# Reshaping a minibinder for a Rhabditida amidohydrolase

Target, an amidohydrolase from Rhabditida: MASWCADHLRDTNAWSLEGLPLSVNSDEAAKMFDSAVRQLVSWTDCEQLGGISGTMERMMNAEPEFLMGRVFSLGLDAIGTGKSVRRHPSYKAELDVLLADSANLGTIREQRHAKAVHFFANGWD

Starting minibinder: GRSREEFEEALKDFIKFLFEEQNIKNERVMRLNVKLAMYQADNKMRGDPDDDEMEKLKDELRRLLQ

The two are predicted to dock like this:
């Protein structure tokens, strides 16, 4: 499982050839996004990449404005770190900026991701 | 306020979209992911984790992804 999370990661061209284009310029960012999603959906850290945290750090360092990287990072914060829009005003601001940026720069698919995270991060109660 | 069911539905959409990014179509794997994410979110709210159940679900998930 852990080896799959680092195996044949998709660069920007590979993502596009599969009909899943990303609004990304960096091949490193695209590959780290691929791995980060694999690690999340398998609930398995890839030690080779420093776990999901190390993977996401490489991803965001390679392209800080990467739209889907921001979607993924903010979504994971709502699940794993206890952030909420009620207790963390800066987190809400990041979500609002993400939604606006996705509307201007994102594909329809990326806009759907951003909307889902924006709703999801509000939590319940 | 937002209900737990509304939160779960939004979470399901987030996970479903990630599955599309990986071309994963196994419905059981998706349901396990949603369940694990809900357990993680519940643990955050309660502070009383059910680590044994989560580990069982993770093991099943990994087996199905092989």
């Amino acid at each position: 499982m852990a080896s799959w999370c680092a195996d044949h990661l998709r660069d920007t061209n590979a993502w596009s050839l599969e009909g899943l284009p990303l609004s990304v310029n960096s091949d490193e960012a695209a590959k780290m996004f691929d791995s980060a999603v694999r690690q999340l959906v398998s609930w398995t850290d890839c030690e080779q990449l420093g776990g999901i945290s190390g993977t996401m750090e490489r991803m965001m360092n390679a392209e800080p404005e990467f739209l889907m990287g921001r979607v993924f990072s903010l979504g994971l914060d709502a699940i794993g770190t206890g952030k909420s829009v009620r207790r963390h005003p800066s987190y809400k601001a990041e979500l609002d900026v993400l939604l606006a940026d996705s509307a201007n720069l994102g594909t329809i698919r990326e806009q759907r991701h951003a909307k889902a995270v924006h709703f999801f991060a509000n939590g319940w109660d | 306020g937002r209900s737990r069911e509304e939160f779960e539905e939004a979470l399901k959409d987030f996970i479903k979209f990630l599955f599309e990014e990986q071309n994963i179509k196994n419905e059981r794997v998706m349901r396990l992911n949603v369940k694990l994410a809900m357990y993680q979110a519940d643990n955050k709210m309660r502070g009383d984790p059910d680590d044994d159940e989560m580990e069982k679900l993770k093991d099943e998930l990994r087996r199905l992804l092989q």

All structures and effects on binding described here come from computer predictions, not from laboratory measurements.

## p.Leu11Ala + p.Ile24Phe + p.Met45Leu

Q: Does p.Leu11Ala + p.Ile24Phe + p.Met45Leu improve the binder's predicted affinity?

A: No, predicted affinity drops sharply. Originally, binder Leu11 rests against target Ile79 and Phe120, Ile24 grazes target Trp4 and Val41, and Met45 meets target Trp124. Alanine may leave a hydrophobic gap, but the variant cannot be placed reliably, so its contacts are unknown. The starting sequence remains the working design.

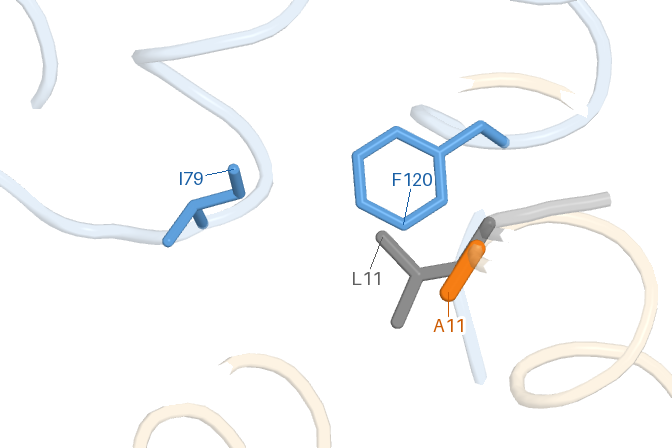
The p.Leu11Ala site beside target Ile79 and Phe120, with the old side chain gray, the new one orange and target residues blue. Only one of the repeated predictions is pictured each time, with dashes for its possible hydrogen bonds; the text counts only contacts that most of the models share.

## p.Arg2Trp + p.Leu36Phe + p.Arg62Lys

Q: With p.Arg2Trp + p.Leu36Phe + p.Arg62Lys, is modelled binding tightened or loosened?

A: Greatly loosened, by the look of the prediction. Binder Arg2 had touched target Phe119 and Trp124, while binder Leu36 and Arg62 engaged target Trp43. The new rings may be hard to accommodate, but no dependable structure emerges to show which change matters.

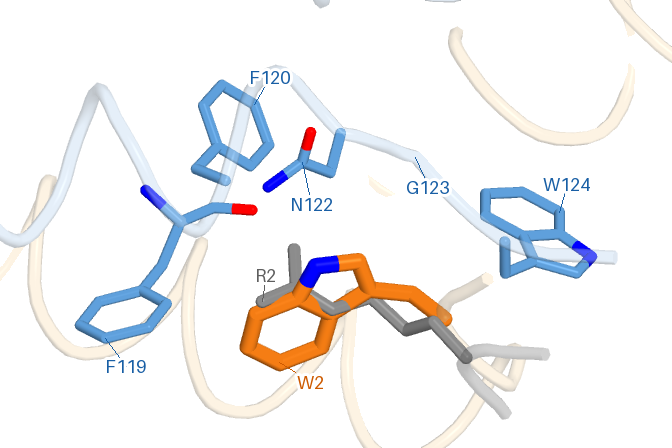
The p.Arg2Trp change overlaid on the earlier design's pose, near target Phe119 and Trp124.

## p.Arg2Ile + p.Lys58Trp

Q: Does p.Arg2Ile + p.Lys58Trp make the modelled association less stable?

A: Yes, it is predicted to become less stable. Binder Ile2 touches target Phe119 and Asn122 but cannot supply arginine's hydrogen bond to the Phe119 backbone. Binder Trp58 trades lysine's packing against target Trp43 for a hydrogen bond to its backbone. Either exchange could contribute.

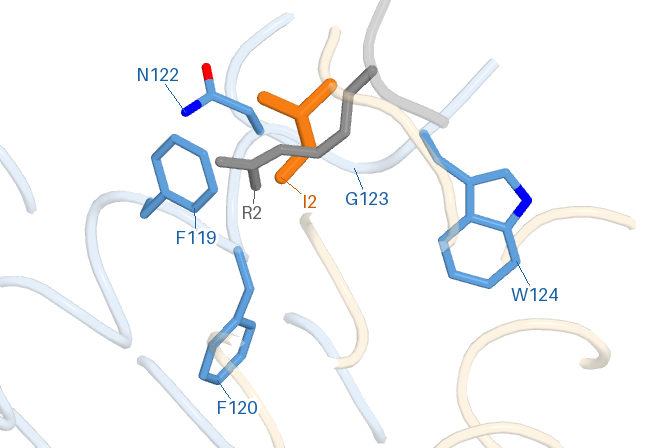
The p.Arg2Ile site with target Phe119, Asn122 and Trp124.

## p.Arg2Ile + p.Arg62Lys

Q: Would p.Arg2Ile + p.Arg62Lys be expected to compromise the binder's hold?

A: Unlikely; the predicted hold stays about the same. Binder Ile2 again lies against target Phe119 and Asn122. Binder Lys62 gives up arginine's hydrogen bonds to target Trp43 and Thr44 and only brushes Thr44. Those bonds seem dispensable here, at least with a long, positive replacement. Neither change is kept.

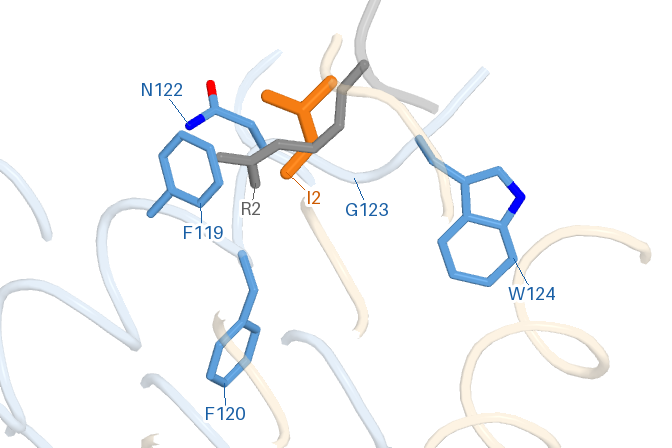
The p.Arg2Ile change near target Phe119, Asn122 and Gly123.

## p.Phe14Trp + p.Glu21Asp

Q: Does p.Phe14Trp + p.Glu21Asp give better predicted affinity than the working design has?

A: Yes, far better predicted affinity. Binder Trp14 retains phenylalanine's contacts with target Gly75, Ile79, Val117 and Phe120, reaches Leu40 and Phe72, and hydrogen-bonds to His113. The shorter binder Asp21 preserves the salt bridge to target Arg109 and the hydrogen bond to His113.

The larger indole plausibly fills this hydrophobic pocket better while offering its NH to a polar neighbour, though the changes are not tested separately. Both enter the working design.

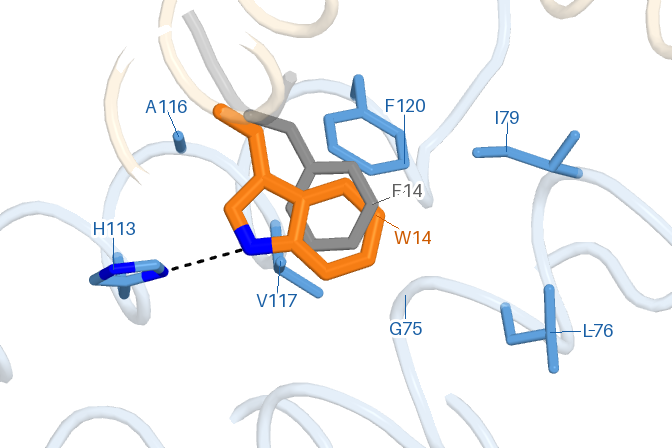
The p.Phe14Trp site among target Gly75, Ile79, His113, Val117 and Phe120.

## p.Ile24Gln + p.Leu36Asp + p.Arg46Asn

Q: Is affinity predicted to improve with p.Ile24Gln + p.Leu36Asp + p.Arg46Asn?

A: No, computed affinity falls steeply, and no trustworthy pose results. Binder Ile24 had only skimmed the target and Arg46 had no consistent partner, whereas Leu36 lay against target Trp43. A carboxylate beside that ring could be costly to strip of water, making Asp36 a reasonable suspect.

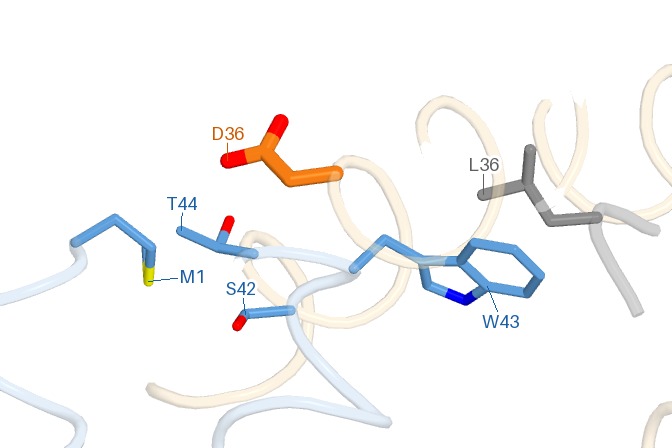
The p.Leu36Asp change overlaid on the earlier design's pose, beside target Ser42 and Trp43.

## p.Leu18Arg + p.Lys44Leu

Q: Does p.Leu18Arg + p.Lys44Leu tighten or loosen predicted binding?

A: It loosens it greatly, according to the model. Binder Arg18 brings a charge to leucine's place against target Val37 and Phe72. It hydrogen-bonds to target His113, which binder Trp14 no longer touches, suggesting a disrupted pocket. Binder Leu44 also exchanges lysine's contacts with target Ala78 and Gly82 for Ile79 and Gly80, losing a hydrogen bond.

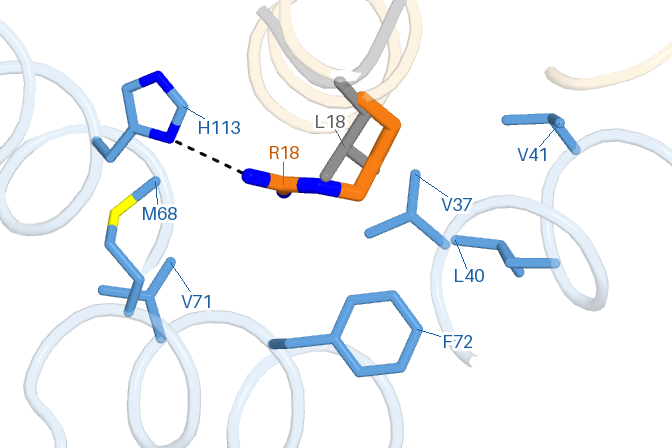
The p.Leu18Arg site among target Val37, Leu40, Phe72 and His113.

## p.Gly1Ser + p.Arg2Ile

Q: Is the modelled complex less stable with p.Gly1Ser + p.Arg2Ile?

A: No, predicted stability is about the same. Binder Ser1 makes glancing contacts around target Asn122 and Asp125, where glycine had no steady ones. Binder Ile2 meets target Phe119, and its backbone hydrogen bond moves from target Asp125 to Gly123. This end of the binder appears adaptable, and the working design stands.

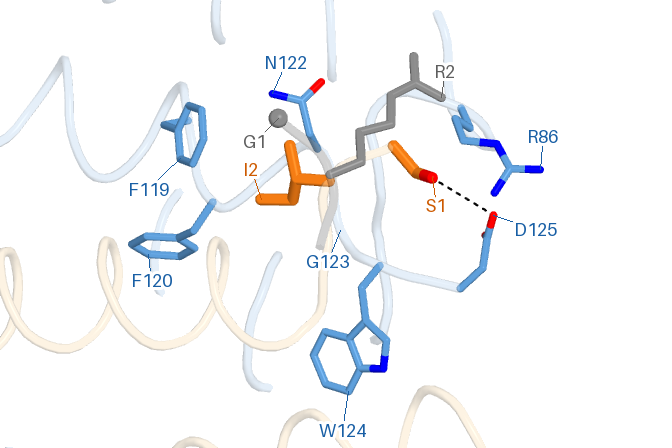
The p.Gly1Ser + p.Arg2Ile pair near target Arg86, Phe119, Asn122 and Asp125.

## p.Arg2Ile + p.Met54Phe + p.Lys58Trp

Q: Would p.Arg2Ile + p.Met54Phe + p.Lys58Trp likely weaken the modelled grip?

A: Probably not; the predicted grip is roughly unchanged. Binder Phe54 settles against target Trp43, which methionine hardly reached. Binder Trp58 swaps packing on that residue for a bond to its backbone, while binder Arg62 loses its own. Binder Ile2 again meets target Phe119. Gains and losses may cancel, and nothing is carried forward.

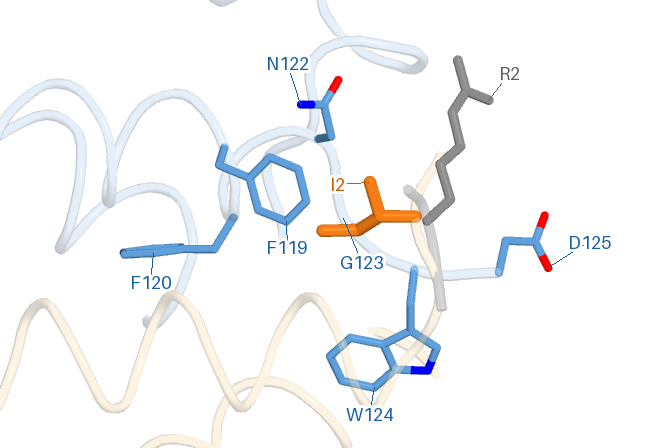
The p.Arg2Ile site alongside target Phe119, Gly123 and Asp125.

## p.Phe7Ile + p.Leu11Ile

Q: Does p.Phe7Ile + p.Leu11Ile beat the working design on predicted affinity?

A: No, predicted affinity is poorer. Binder Ile7 keeps phenylalanine's partners, target Phe120, Gly123 and Trp124, and adds Phe119. Binder Ile11 stays on target Phe120 but leaves Ile79 for Trp124. Isoleucine branches close to the backbone and may fit this aromatic surface less snugly, even while touching it.

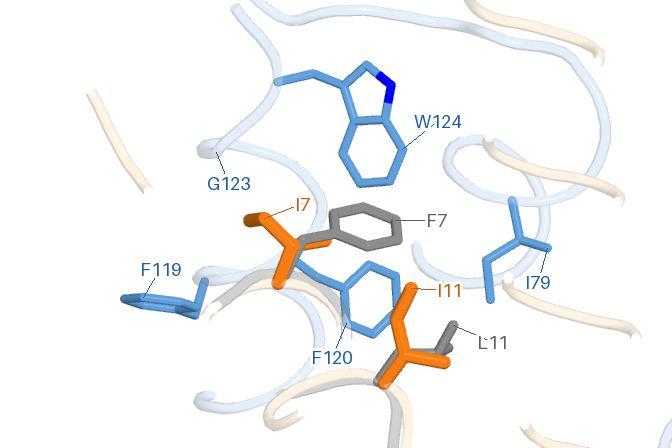
The p.Phe7Ile + p.Leu11Ile pair with target Ile79, Phe120 and Trp124.

## p.Arg4Ile + p.Ala10Val

Q: Can p.Arg4Ile + p.Ala10Val improve computed affinity?

A: No, computed affinity drops. Binder Ile4 touches target Trp124 as arginine did, and binder Val10 adds target Ala116 to alanine's contacts with Phe119 and Phe120. The contacts do not explain the decline.

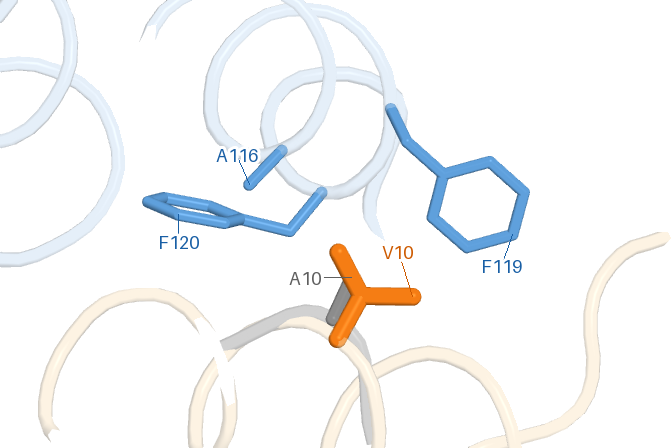
The p.Ala10Val site facing target Ala116, Phe119 and Phe120.

## p.Ala10Leu + p.Phe17Leu

Q: With p.Ala10Leu + p.Phe17Leu, is predicted binding tighter or looser?

A: Seemingly neither, in the model. Binder Leu10 keeps alanine's contacts with target Phe119 and Phe120, so this position can evidently accept more bulk. Binder Leu17 preserves packing against target Arg112 and His113 and adds a backbone hydrogen bond to Arg109, suggesting that a ring is optional there. The working design is unchanged.

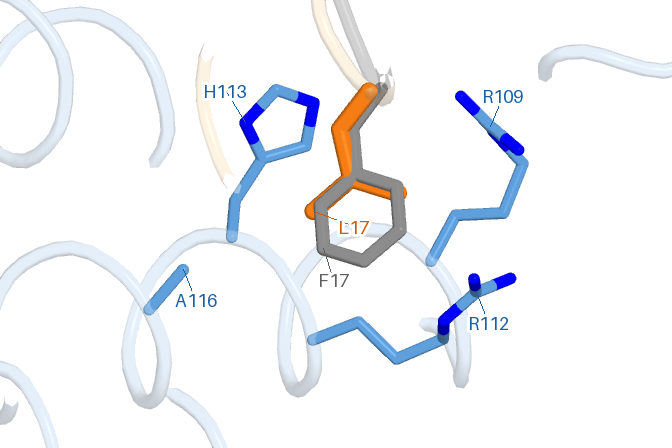
The p.Phe17Leu site near target Arg109, Arg112 and His113.

## p.Asn23Gly + p.Asn33Val

Q: Does p.Asn23Gly + p.Asn33Val destabilize the predicted association?

A: No, computed stability stays about level. Binder Gly23 loses the hydrogen bond to target Glu18. Binder Val33 forfeits asparagine's bonds to target Val41 and Trp43 but nestles against both. Nonpolar contact may compensate, or those bonds may add little over bonds to water. Neither change is adopted.

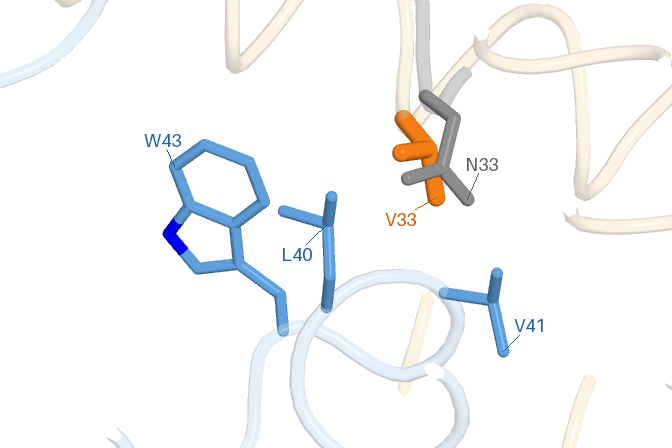
The p.Asn33Val site beside target Leu40, Val41 and Trp43.

## p.Arg4Trp + p.Phe17Ser + p.Asn33Trp

Q: Would p.Arg4Trp + p.Phe17Ser + p.Asn33Trp compromise the predicted hold?

A: Yes, the hold is expected to suffer badly. Binder Trp4 loses arginine's contact with target Trp124, and the small binder Ser17 keeps target His113 but loses Arg112. Binder Trp33 presses against target Leu40, Val41 and Trp43, replacing asparagine's hydrogen bonds with a bond to the Leu40 backbone. Lost packing along the binder's first helix may outweigh these new contacts.

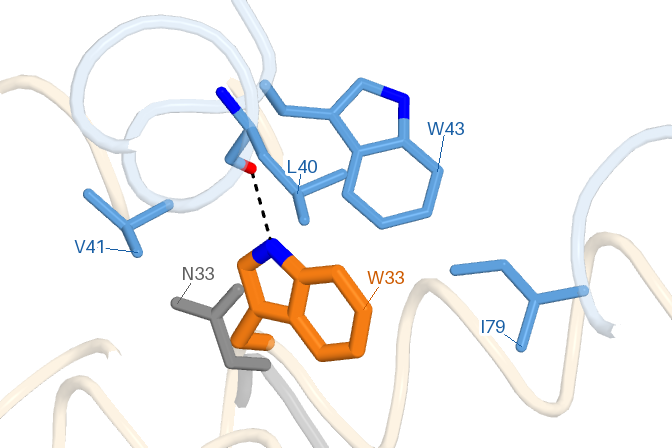
The p.Asn33Trp site with target Leu40, Val41, Trp43 and Ile79.

## p.Leu11Met + p.Phe19Tyr

Q: Does p.Leu11Met + p.Phe19Tyr offer better modelled affinity than the working design?

A: No, modelled affinity is poorer. Binder Met11 touches target Ile79 and Phe120, just as leucine did. Binder Tyr19 stays against target Val41 and hydrogen-bonds to its backbone, but binder Asn33 loses its bond there. The hydroxyl may merely displace an existing partner, while flexible methionine may cost more to hold still.

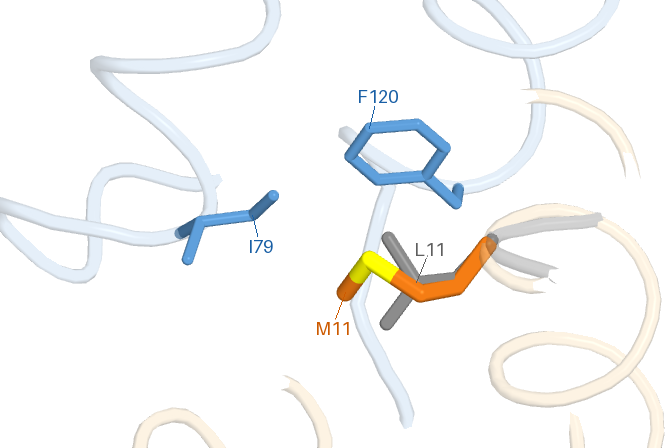
The p.Leu11Met site against target Ile79 and Phe120.

## p.Met45Arg + p.Glu53Ser + p.Met54Phe

Q: Does p.Met45Arg + p.Glu53Ser + p.Met54Phe raise predicted affinity?

A: Yes, predicted affinity improves. Binder Arg45 keeps methionine's packing against target Trp124 and adds a hydrogen bond to its backbone, a job suited to a long chain with a polar tip. Binder Phe54 turns a faint touch on target Trp43 into proper packing. Binder position 53 has no steady target contact before or after.

Phe54 appeared earlier in a variant with no net gain, so Arg45 is a tempting explanation, but no change is isolated. All three join the working design.

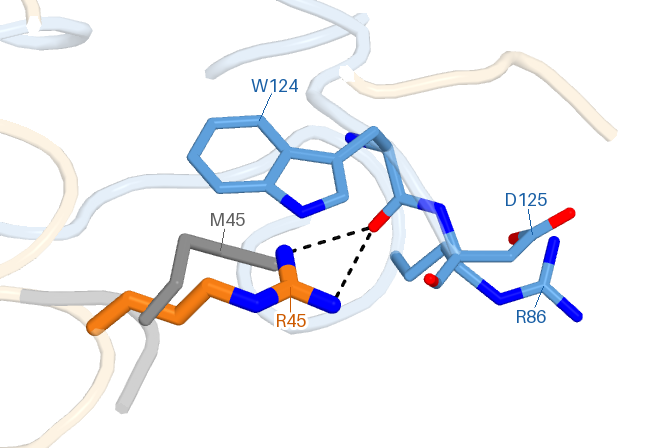
The p.Met45Arg site near target Arg86, Trp124 and Asp125.

## p.Gly1Ser + p.Met30Val + p.Arg62Leu

Q: Is computed binding tightened or loosened by p.Gly1Ser + p.Met30Val + p.Arg62Leu?

A: Much loosened, judging by the prediction. Binder Leu62 touches target Met1 but cannot form arginine's hydrogen bonds to Trp43 and Thr44. Binder position 1 still grazes target Asp125, and position 30 still lacks a steady partner. Binder Ala37 and Gln40 lose target Ile79, perhaps because valine, a weaker helix former, unsettles the helix they share.

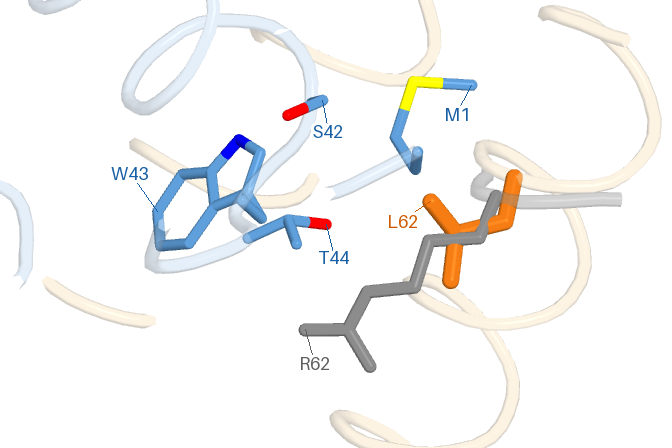
The p.Arg62Leu site beside target Met1, Trp43 and Thr44.

## p.Gly1Ser + p.Asp52Lys + p.Arg62Leu

Q: Does p.Gly1Ser + p.Asp52Lys + p.Arg62Leu make the modelled complex less stable?

A: Yes, predicted stability declines. Binder Leu62 again trades hydrogen bonds for contact with target Met1, while Ser1 only skims target Asp125. Binder position 52 makes no steady target contact with either charge. Since Ser1 and Lys62 were each tolerated earlier, losing the polar, positive tip at 62 is a plausible cause, though the charge reversal may contribute.

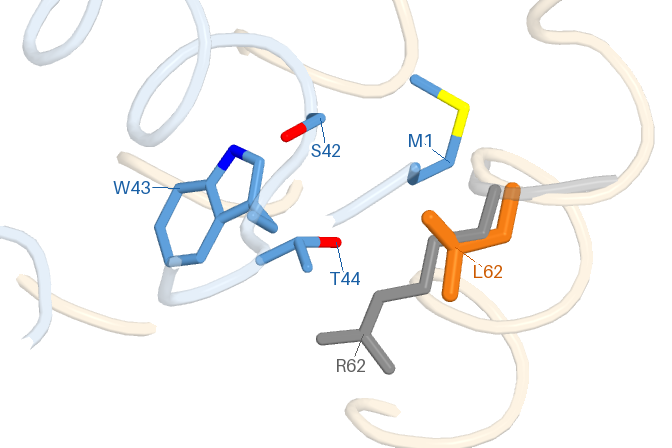
The p.Arg62Leu change with target Met1, Ser42, Trp43 and Thr44.

## The resulting design

The best design carries p.Phe14Trp + p.Glu21Asp + p.Met45Arg + p.Glu53Ser + p.Met54Phe. It is predicted to bind far better than the starting design, and its interface is modelled with confidence.

Final sequence: GRSREEFEEALKDWIKFLFEDQNIKNERVMRLNVKLAMYQADNKRRGDPDDDSFEKLKDELRRLLQ

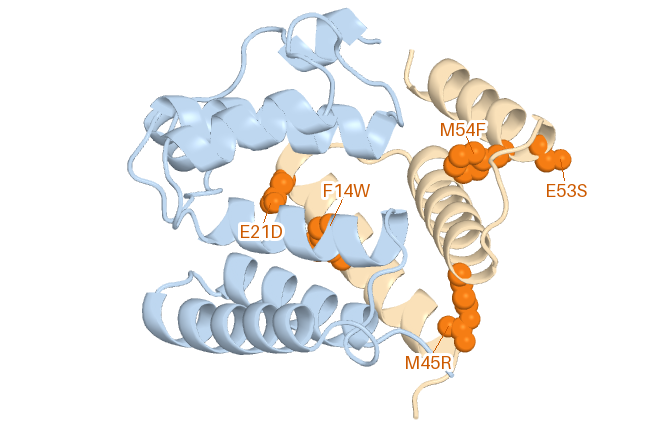
The whole final complex, with the target pale blue, the binder pale orange and side chains that differ from the start as orange spheres.

## What this target wants from a binder

The predictions favor a hydrophobic face on the binder's first helix. At its centre, Trp14 fills the pocket lined by target Leu40, Phe72, Ile79 and Phe120 and hydrogen-bonds to His113. Binder Phe7, Leu11, Leu18 and Phe19 extend that face, with phenylalanine or leucine at 17. At its edge, binder Asp21 pairs with target Arg109, and binder Gln22 bonds to target Asp34 and Arg38.

The favored design also engages target Trp124 through binder Arg4 and Arg45, and target Trp43 through binder Leu36, Phe54 and Lys58. Binder position 62 appears to prefer arginine or lysine to leucine, while positions 1, 2 and 23 allow some variation.

Because the changes come in groups, the cautions are inferences. The predictions argue against charges at binder positions 18 and 36, very small side chains at 11 and 17, and assuming that similar hydrophobic residues are interchangeable at 7 and 11. They favor side chains that preserve existing packing and add a hydrogen bond without taking one from a neighbour.